Mutational analysis of a nanobody designed against CydC

The target was the ABC transporter domain of Escherichia coli CydC, the glutathione/L-cysteine transport system ATP-binding/permease protein.

Target sequence: LTLRDVQFTYPEQSQQALKGISLQVNAGEHIAILGRTGCGKSTLLQQLTRAWDPQQGEILLNDSPIASLNEAALRQTISVVPQRVHLFSATLRDNLLLASPGSSDEALSEILRRVGLEKLLEDAGLNSWLGEGGRQLSGGELRRLAIARALLHDAPLVLLDEPTEGLDATTESQILELLAEMMREKTVLMVTHRLRGLSRFQQIIVMDNGQIIEQGTHAELLARQGRYYQFKQG

Starting nanobody, numbered sequentially along the chain: ELQLVESGGGLVQAGGSLTVSCAASGRTLGIESMGWSRQAPGKERELVAVISGGGYTIYADTVKGRFTISRDNAKNTLYLQMNSLKPEDTAMYYCAATVGLAEKTEYWGQGTQVTVSG

A model of the two together, with the target as the first chain:
Amino acid sequence: LTLRDVQFTYPEQSQQALKGISLQVNAGEHIAILGRTGCGKSTLLQQLTRAWDPQQGEILLNDSPIASLNEAALRQTISVVPQRVHLFSATLRDNLLLASPGSSDEALSEILRRVGLEKLLEDAGLNSWLGEGGRQLSGGELRRLAIARALLHDAPLVLLDEPTEGLDATTESQILELLAEMMREKTVLMVTHRLRGLSRFQQIIVMDNGQIIEQGTHAELLARQGRYYQFKQG
Amino acid sequence: ELQLVESGGGLVQAGGSLTVSCAASGRTLGIESMGWSRQAPGKERELVAVISGGGYTIYADTVKGRFTISRDNAKNTLYLQMNSLKPEDTAMYYCAATVGLAEKTEYWGQGTQVTVSG
């Protein structure tokens, strides 16, 4: 994954959301993007999923422009763990099969066990209703379900969007450990404003105002005592 | 911005068939799912059908076996084939698409009215 001078302004806005982002992510690397609300990290994810295309610059997947990939090819390459988990008014089975049509009930049950959702297999099991009047999922359960969808999808590049936002410390730690298992064999890009868990990432990118302002490992950025260091102190 | 425009609604006798369609224009890439919801007078909006990017379909129990959702990716058009229509299917039918990752971004059309008499 390569970004070269990526620039973007939302329609009807005068200020650029991305002001020339250049970044290299090699296969198997785990990169974190850290920044406050409004820094451009969500906009960057939208470029990578082609919800928006850059107005200038280019994005390459394996030396091919991302813009040249059709929707099926993009979907085979990228899995997403979103910040807000959407549940359809349907069964647990249906909400999982969206990510991997054709998966067997055995495969779905195993994924649920892997992500720590085996309790959902009690009673109605995969037939559990998740729509109105049905089973309510906690924030931690929703995050685990999103991870289950990403595992079923099984793409080589995984995008994580604020995966622990809004969770208590215990649930956050559990989710971070689960993500560590998933990430072992994947190329990962995580956007976050939280510093917990970032020491394991090969590179940390600090964004501000649509620009990359710092880059390095956790230890390198702490030693520089710049913006990343200030986030840790604050 | 992604824009969704529904068409094909109208008056149909019970037992009849109707196809509604939804044309997506503007920013059409990055759509992760598309679907149909409907709202009858005095009732809450309800899910009718969804099709994922991978082609998996979900139907409300009330329409299973009668309705078929499909998507033509080349034309960026979503279809709902409605067969064996009942007066209970009378509603405003809305097209929806889910786009992006970071924040839920749902795009909705203005709706097309389907009225089933009989």

Every structure and binding effect described here was predicted computationally, not measured.

The first mutant carried I58K in the nanobody's CDR2, where Ile58 had rested against target residues Phe88, Ala90, Asp94 and Leu98. The mutation was predicted to be strongly affinity-reducing. The mutant could not be placed reliably on the target, probably because lysine brought a charge onto a largely nonpolar patch. The starting design remained the parent, the best sequence so far.

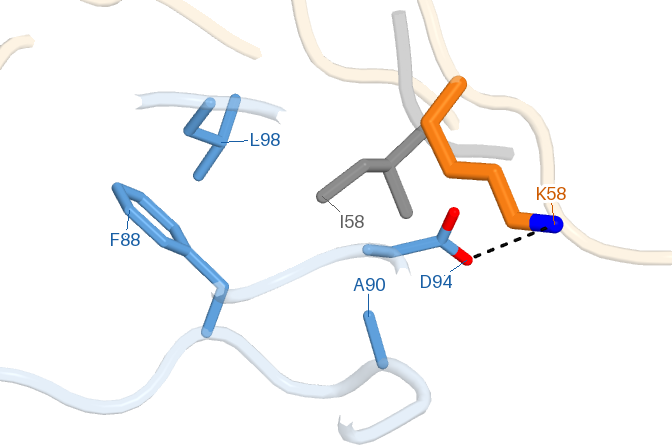
I58K beside target Phe88, Ala90, Asp94 and Leu98, with the old side chain gray, the new one orange and target residues blue. Dashes in these pictures mark polar contacts in a single prediction; the text follows the consensus of the predictions, so the two can differ.

Y56D replaced Tyr56 of CDR2, which had hydrogen-bonded to the target's Asp94 and lain against Leu97, Leu98 and Pro101. Predicted binding after this mutation was greatly reduced. No dependable model of the complex emerged. Aspartate presumably lacked the surface to cover the nonpolar residues and may also have repelled target Asp94.

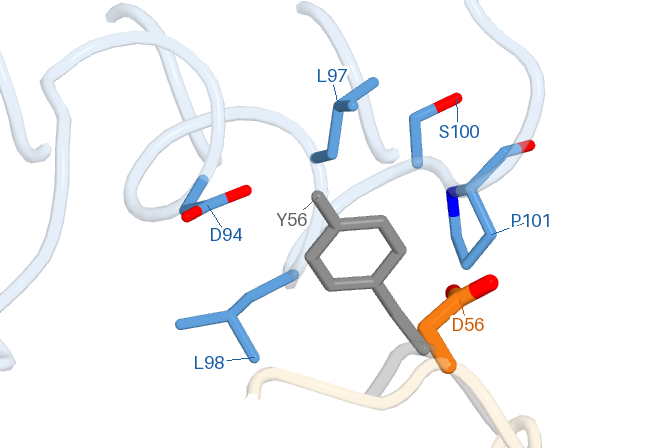
Y56D superimposed on the parent's pose, near target Asp94, Leu97, Leu98 and Pro101.

S52T added a methyl group to Ser52, a CDR2 residue in contact with target Leu98. Relative to the parent, it did essentially nothing to computed binding and was not retained. Threonine only grazed that leucine, and contacts of nanobody Ile58 with target Leu98 and nanobody Leu101 with target Leu45 lapsed. The extra bulk appeared tolerated but unhelpful.

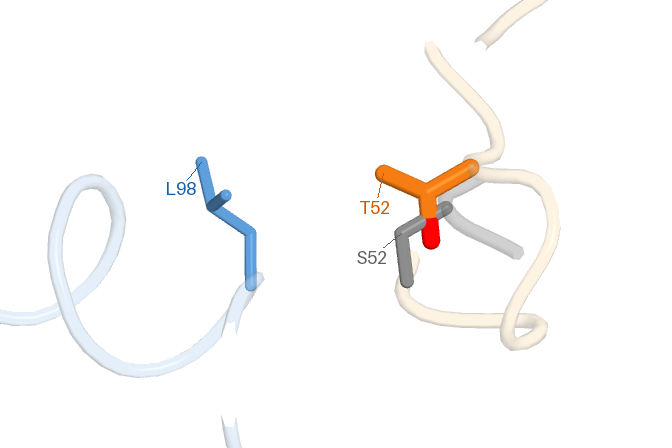
S52T next to target Leu98.

L101Y altered CDR3, where Leu101 had nestled among target Leu45, Thr49 and Val80. The modelled interface became neither stronger nor weaker, and leucine stayed. Tyrosine made only glancing contacts with target Gln46, Thr49, Ala51 and Asp161. These did not explain why the looser fit carried no evident cost.

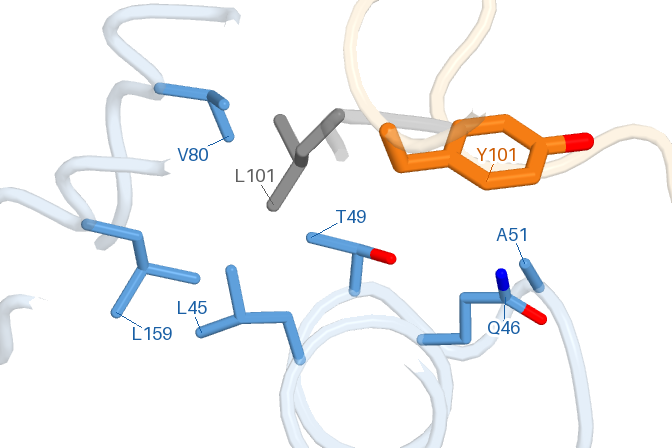
L101Y among target Leu45, Gln46, Thr49, Ala51 and Val80.

Y56I put an aliphatic side chain in place of the CDR2 tyrosine that had spanned target Asp94, Leu97, Leu98 and Pro101. The prediction classed it as severely affinity-reducing. The mutant had no well-defined binding orientation. Hydrophobicity alone therefore seemed insufficient, as isoleucine offered neither the ring's reach nor a hydroxyl group.

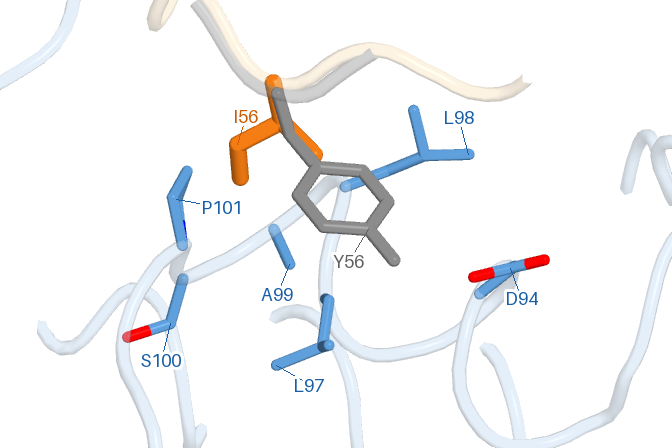
Y56I superimposed on the parent's pose, near target Asp94, Leu97, Leu98 and Pro101.

K104P changed Lys104 of CDR3, which had made no persistent contact with the target. Expected binding afterward was about the same, and the parent was kept. Proline brushed target Arg84 and His86. Nanobody Ala102 took over from Leu101 against target Leu45, while nanobody Glu103 approached the similarly charged target Asp161, so small gains and penalties may have cancelled.

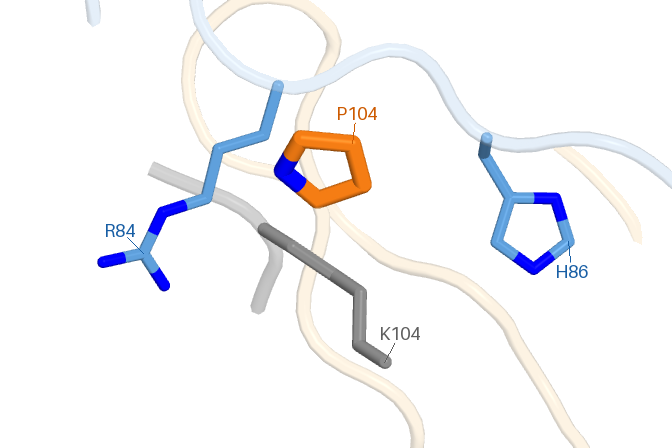
K104P near target Arg84 and His86.

L29F enlarged Leu29 of CDR1, which had leaned on target Arg50. Its predicted effect was to improve binding, and this mutant became the parent. Phenylalanine reached both Arg50 and Glu71 of the target, plausibly laying its ring along their aliphatic portions. Nanobody Ser33, Thr105 and Glu106 also gained contacts with target Phe88, Arg84 and His86, respectively, although the backbone of nanobody Gly53 lost its hydrogen bond to target Arg75.

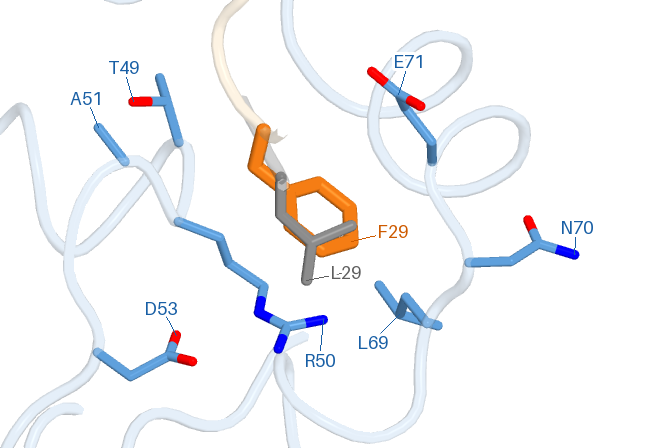
L29F beside target Arg50, Asn70 and Glu71.

F29Q exchanged that phenylalanine, seated against target Arg50 and Glu71, for a polar amide. The computed interface became weaker. In a shifted pose, glutamine still met target Arg50 and hydrogen-bonded to its backbone, but no longer reached Glu71. The hydrogen bond apparently could not replace the broad aromatic surface.

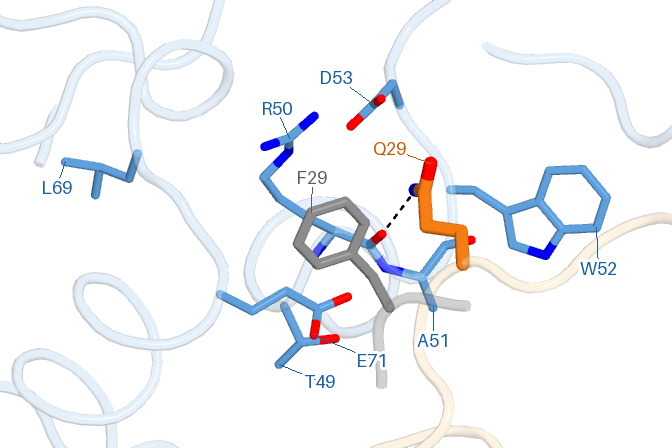
F29Q beside target Arg50, Ala51 and Glu71.

A102Y placed a large ring at Ala102 of CDR3, which had only skimmed target Gln46. It was predicted to be affinity-reducing. Tyrosine nevertheless hydrogen-bonded to target Ser42 and Asp161 and pressed against Leu45, Gln46, Thr49 and Val80. Accommodating it may have disturbed the wider fit, since nanobody Ser33, Ser52 and Thr98 parted from target Phe88, Leu98 and His86, respectively.

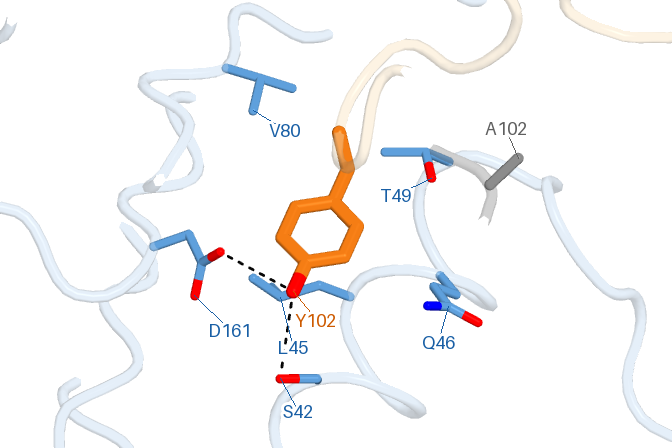
A102Y, with the parent superimposed on the mutant's pose, among target Ser42, Leu45, Gln46, Thr49, Val80 and Asp161.

G53D introduced a negative charge at Gly53 of CDR2, which had been in marginal contact with target Arg75. Modelled binding after the mutation was reduced. Aspartate formed a salt bridge with that arginine, but the nanobody shifted, and its Ser33, Leu47 and Ser52 separated from target Phe88, Ser89 and Leu98, respectively. These losses probably outweighed both the ion pair and new backbone hydrogen bonds from CDR1.

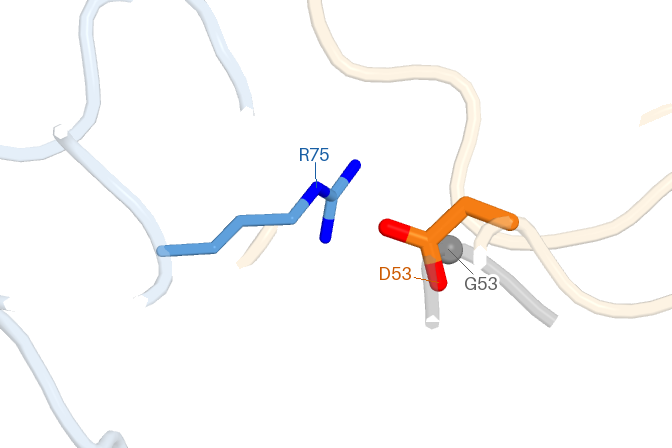
G53D next to target Arg75.

A102G removed the methyl group from the CDR3 alanine that had lightly touched target Gln46. Compared with the parent, the mutant was predicted to bind better, and it was carried forward. Glycine itself only brushed target Gln46 and Asp161. However, nanobody Ser52 gained a hydrogen bond to the backbone of target Leu98, Phe29 reached target Asn70, and Leu101 traded a backbone hydrogen bond to target Gln46 for packing against it. Although some contacts with target His86 and Phe88 were lost, a smaller, more flexible residue may have let the loops settle, consistent with the penalty for tyrosine here.

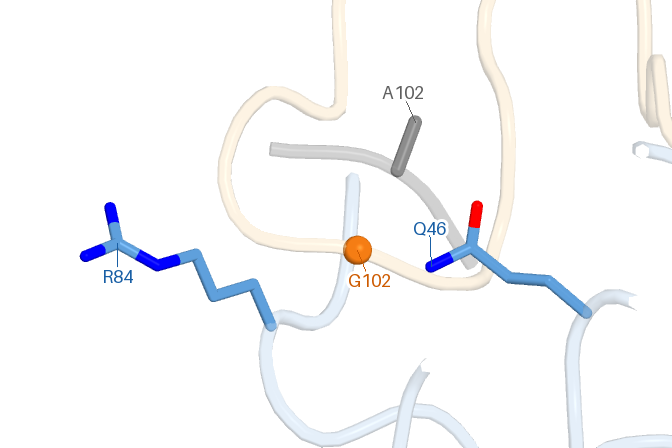
A102G near target Gln46 and Arg84.

S33Y enlarged Ser33 of CDR1, which had lain just within reach of target Phe88. The interface was computed to be neither stronger nor weaker, and the mutation was set aside. Tyrosine settled against target Phe88 and Leu98, and the contacts left unexplained why this brought no benefit.

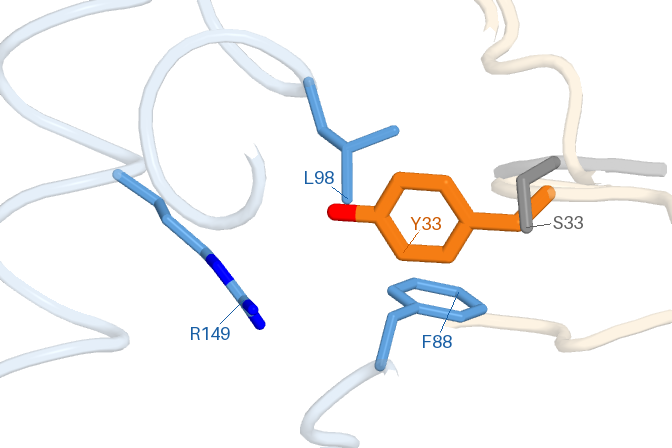
S33Y near target Phe88, Leu98 and Arg149.

Y56S substituted a short hydroxyl-bearing side chain for the CDR2 tyrosine that had engaged target Asp94, Leu97, Leu98 and Pro101. The prediction marked it as strongly affinity-reducing. Serine hydrogen-bonded to the backbone of target Leu97 and still touched Leu98 and Pro101, but lost Asp94. Together with the aspartate and isoleucine mutants, this suggested that the site needed tyrosine's combination of a broad ring and a far-reaching hydroxyl.

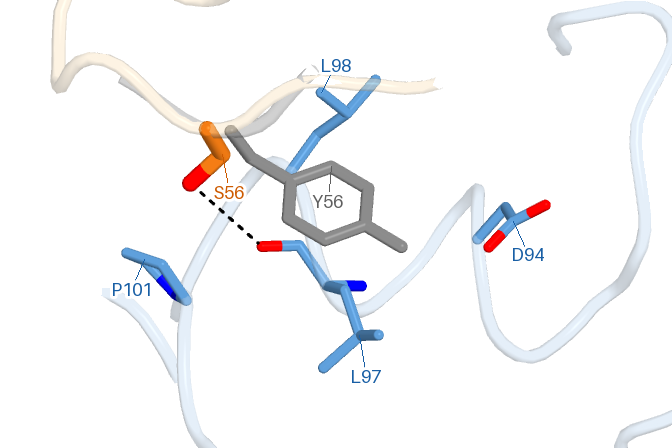
Y56S beside target Asp94, Leu97, Leu98 and Pro101.

L101F replaced the CDR3 leucine, which in this parent had contacted target Leu45, Gln46, Thr49, Val80 and Asp161. Predicted binding was essentially unchanged, so leucine was retained. Phenylalanine kept most of these partners, exchanging target Gln46 for Leu159. As with tyrosine, the site seemed to admit a ring without rewarding it.

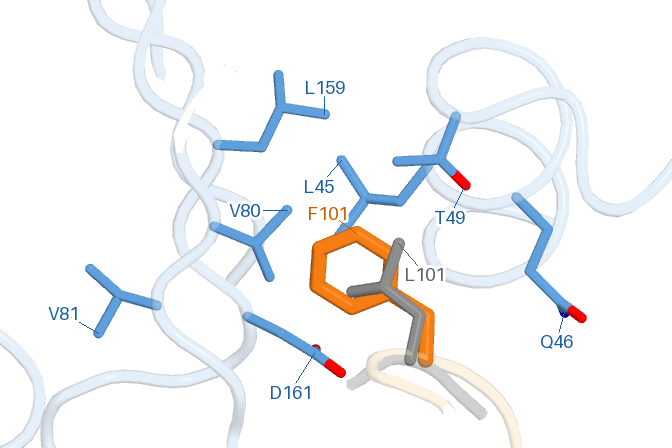
L101F among target Leu45, Gln46, Thr49, Val80, Leu159 and Asp161.

T98Y altered Thr98 of CDR3, which had rested on target His86. Its computed effect was to improve binding over the parent, and it was kept. Tyrosine spanned target His86 and Phe88, while nanobody Ser33 regained target Phe88 and nanobody Glu106 hydrogen-bonded to target His86. The ring probably complemented these two aromatic side chains better than the short threonine had.

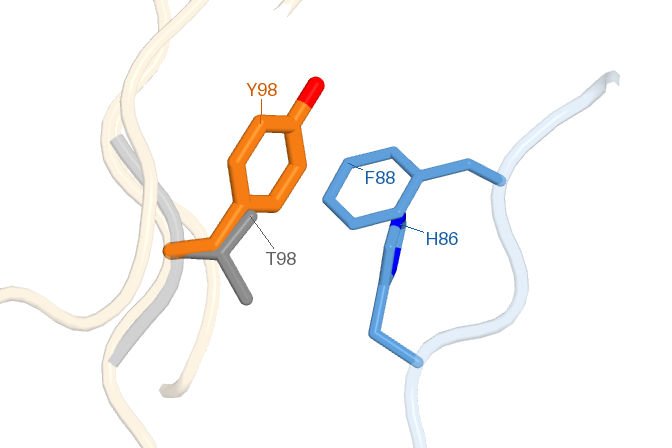
T98Y beside target His86 and Phe88.

The highest-ranked design combined L29F, A102G and T98Y. It had a confidently modelled interface and was predicted to bind far better than the starting nanobody.

Final sequence: ELQLVESGGGLVQAGGSLTVSCAASGRTFGIESMGWSRQAPGKERELVAVISGGGYTIYADTVKGRFTISRDNAKNTLYLQMNSLKPEDTAMYYCAAYVGLGEKTEYWGQGTQVTVSG

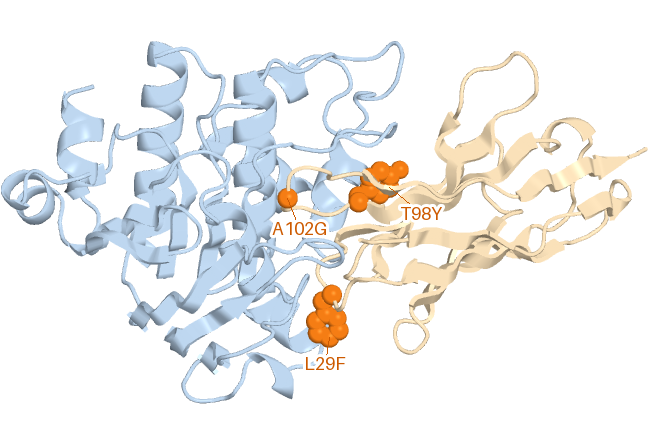
The final complex, with the target pale blue, the nanobody pale orange and side chains that differ from the start as orange spheres.

Overall, the predictions favored a nanobody anchored by Tyr56, hydrogen-bonded to target Asp94 and lying across Leu97, Leu98 and Pro101, with a nonpolar Ile58 against target Ala90 and Leu98. They also favored aromatic side chains at nanobody position 29, facing target Arg50 and Glu71, and at position 98, facing target His86 and Phe88. Elsewhere in CDR3, leucine sufficed at position 101 and glycine was preferred at 102. They disfavored all tested replacements of the nanobody's Tyr56, as well as lysine at 58, glutamine at 29, aspartate at 53 and tyrosine at 102. In the last three cases, a new hydrogen bond or salt bridge came with lost contacts elsewhere, suggesting that the fit of the whole interface mattered more than any one added bond.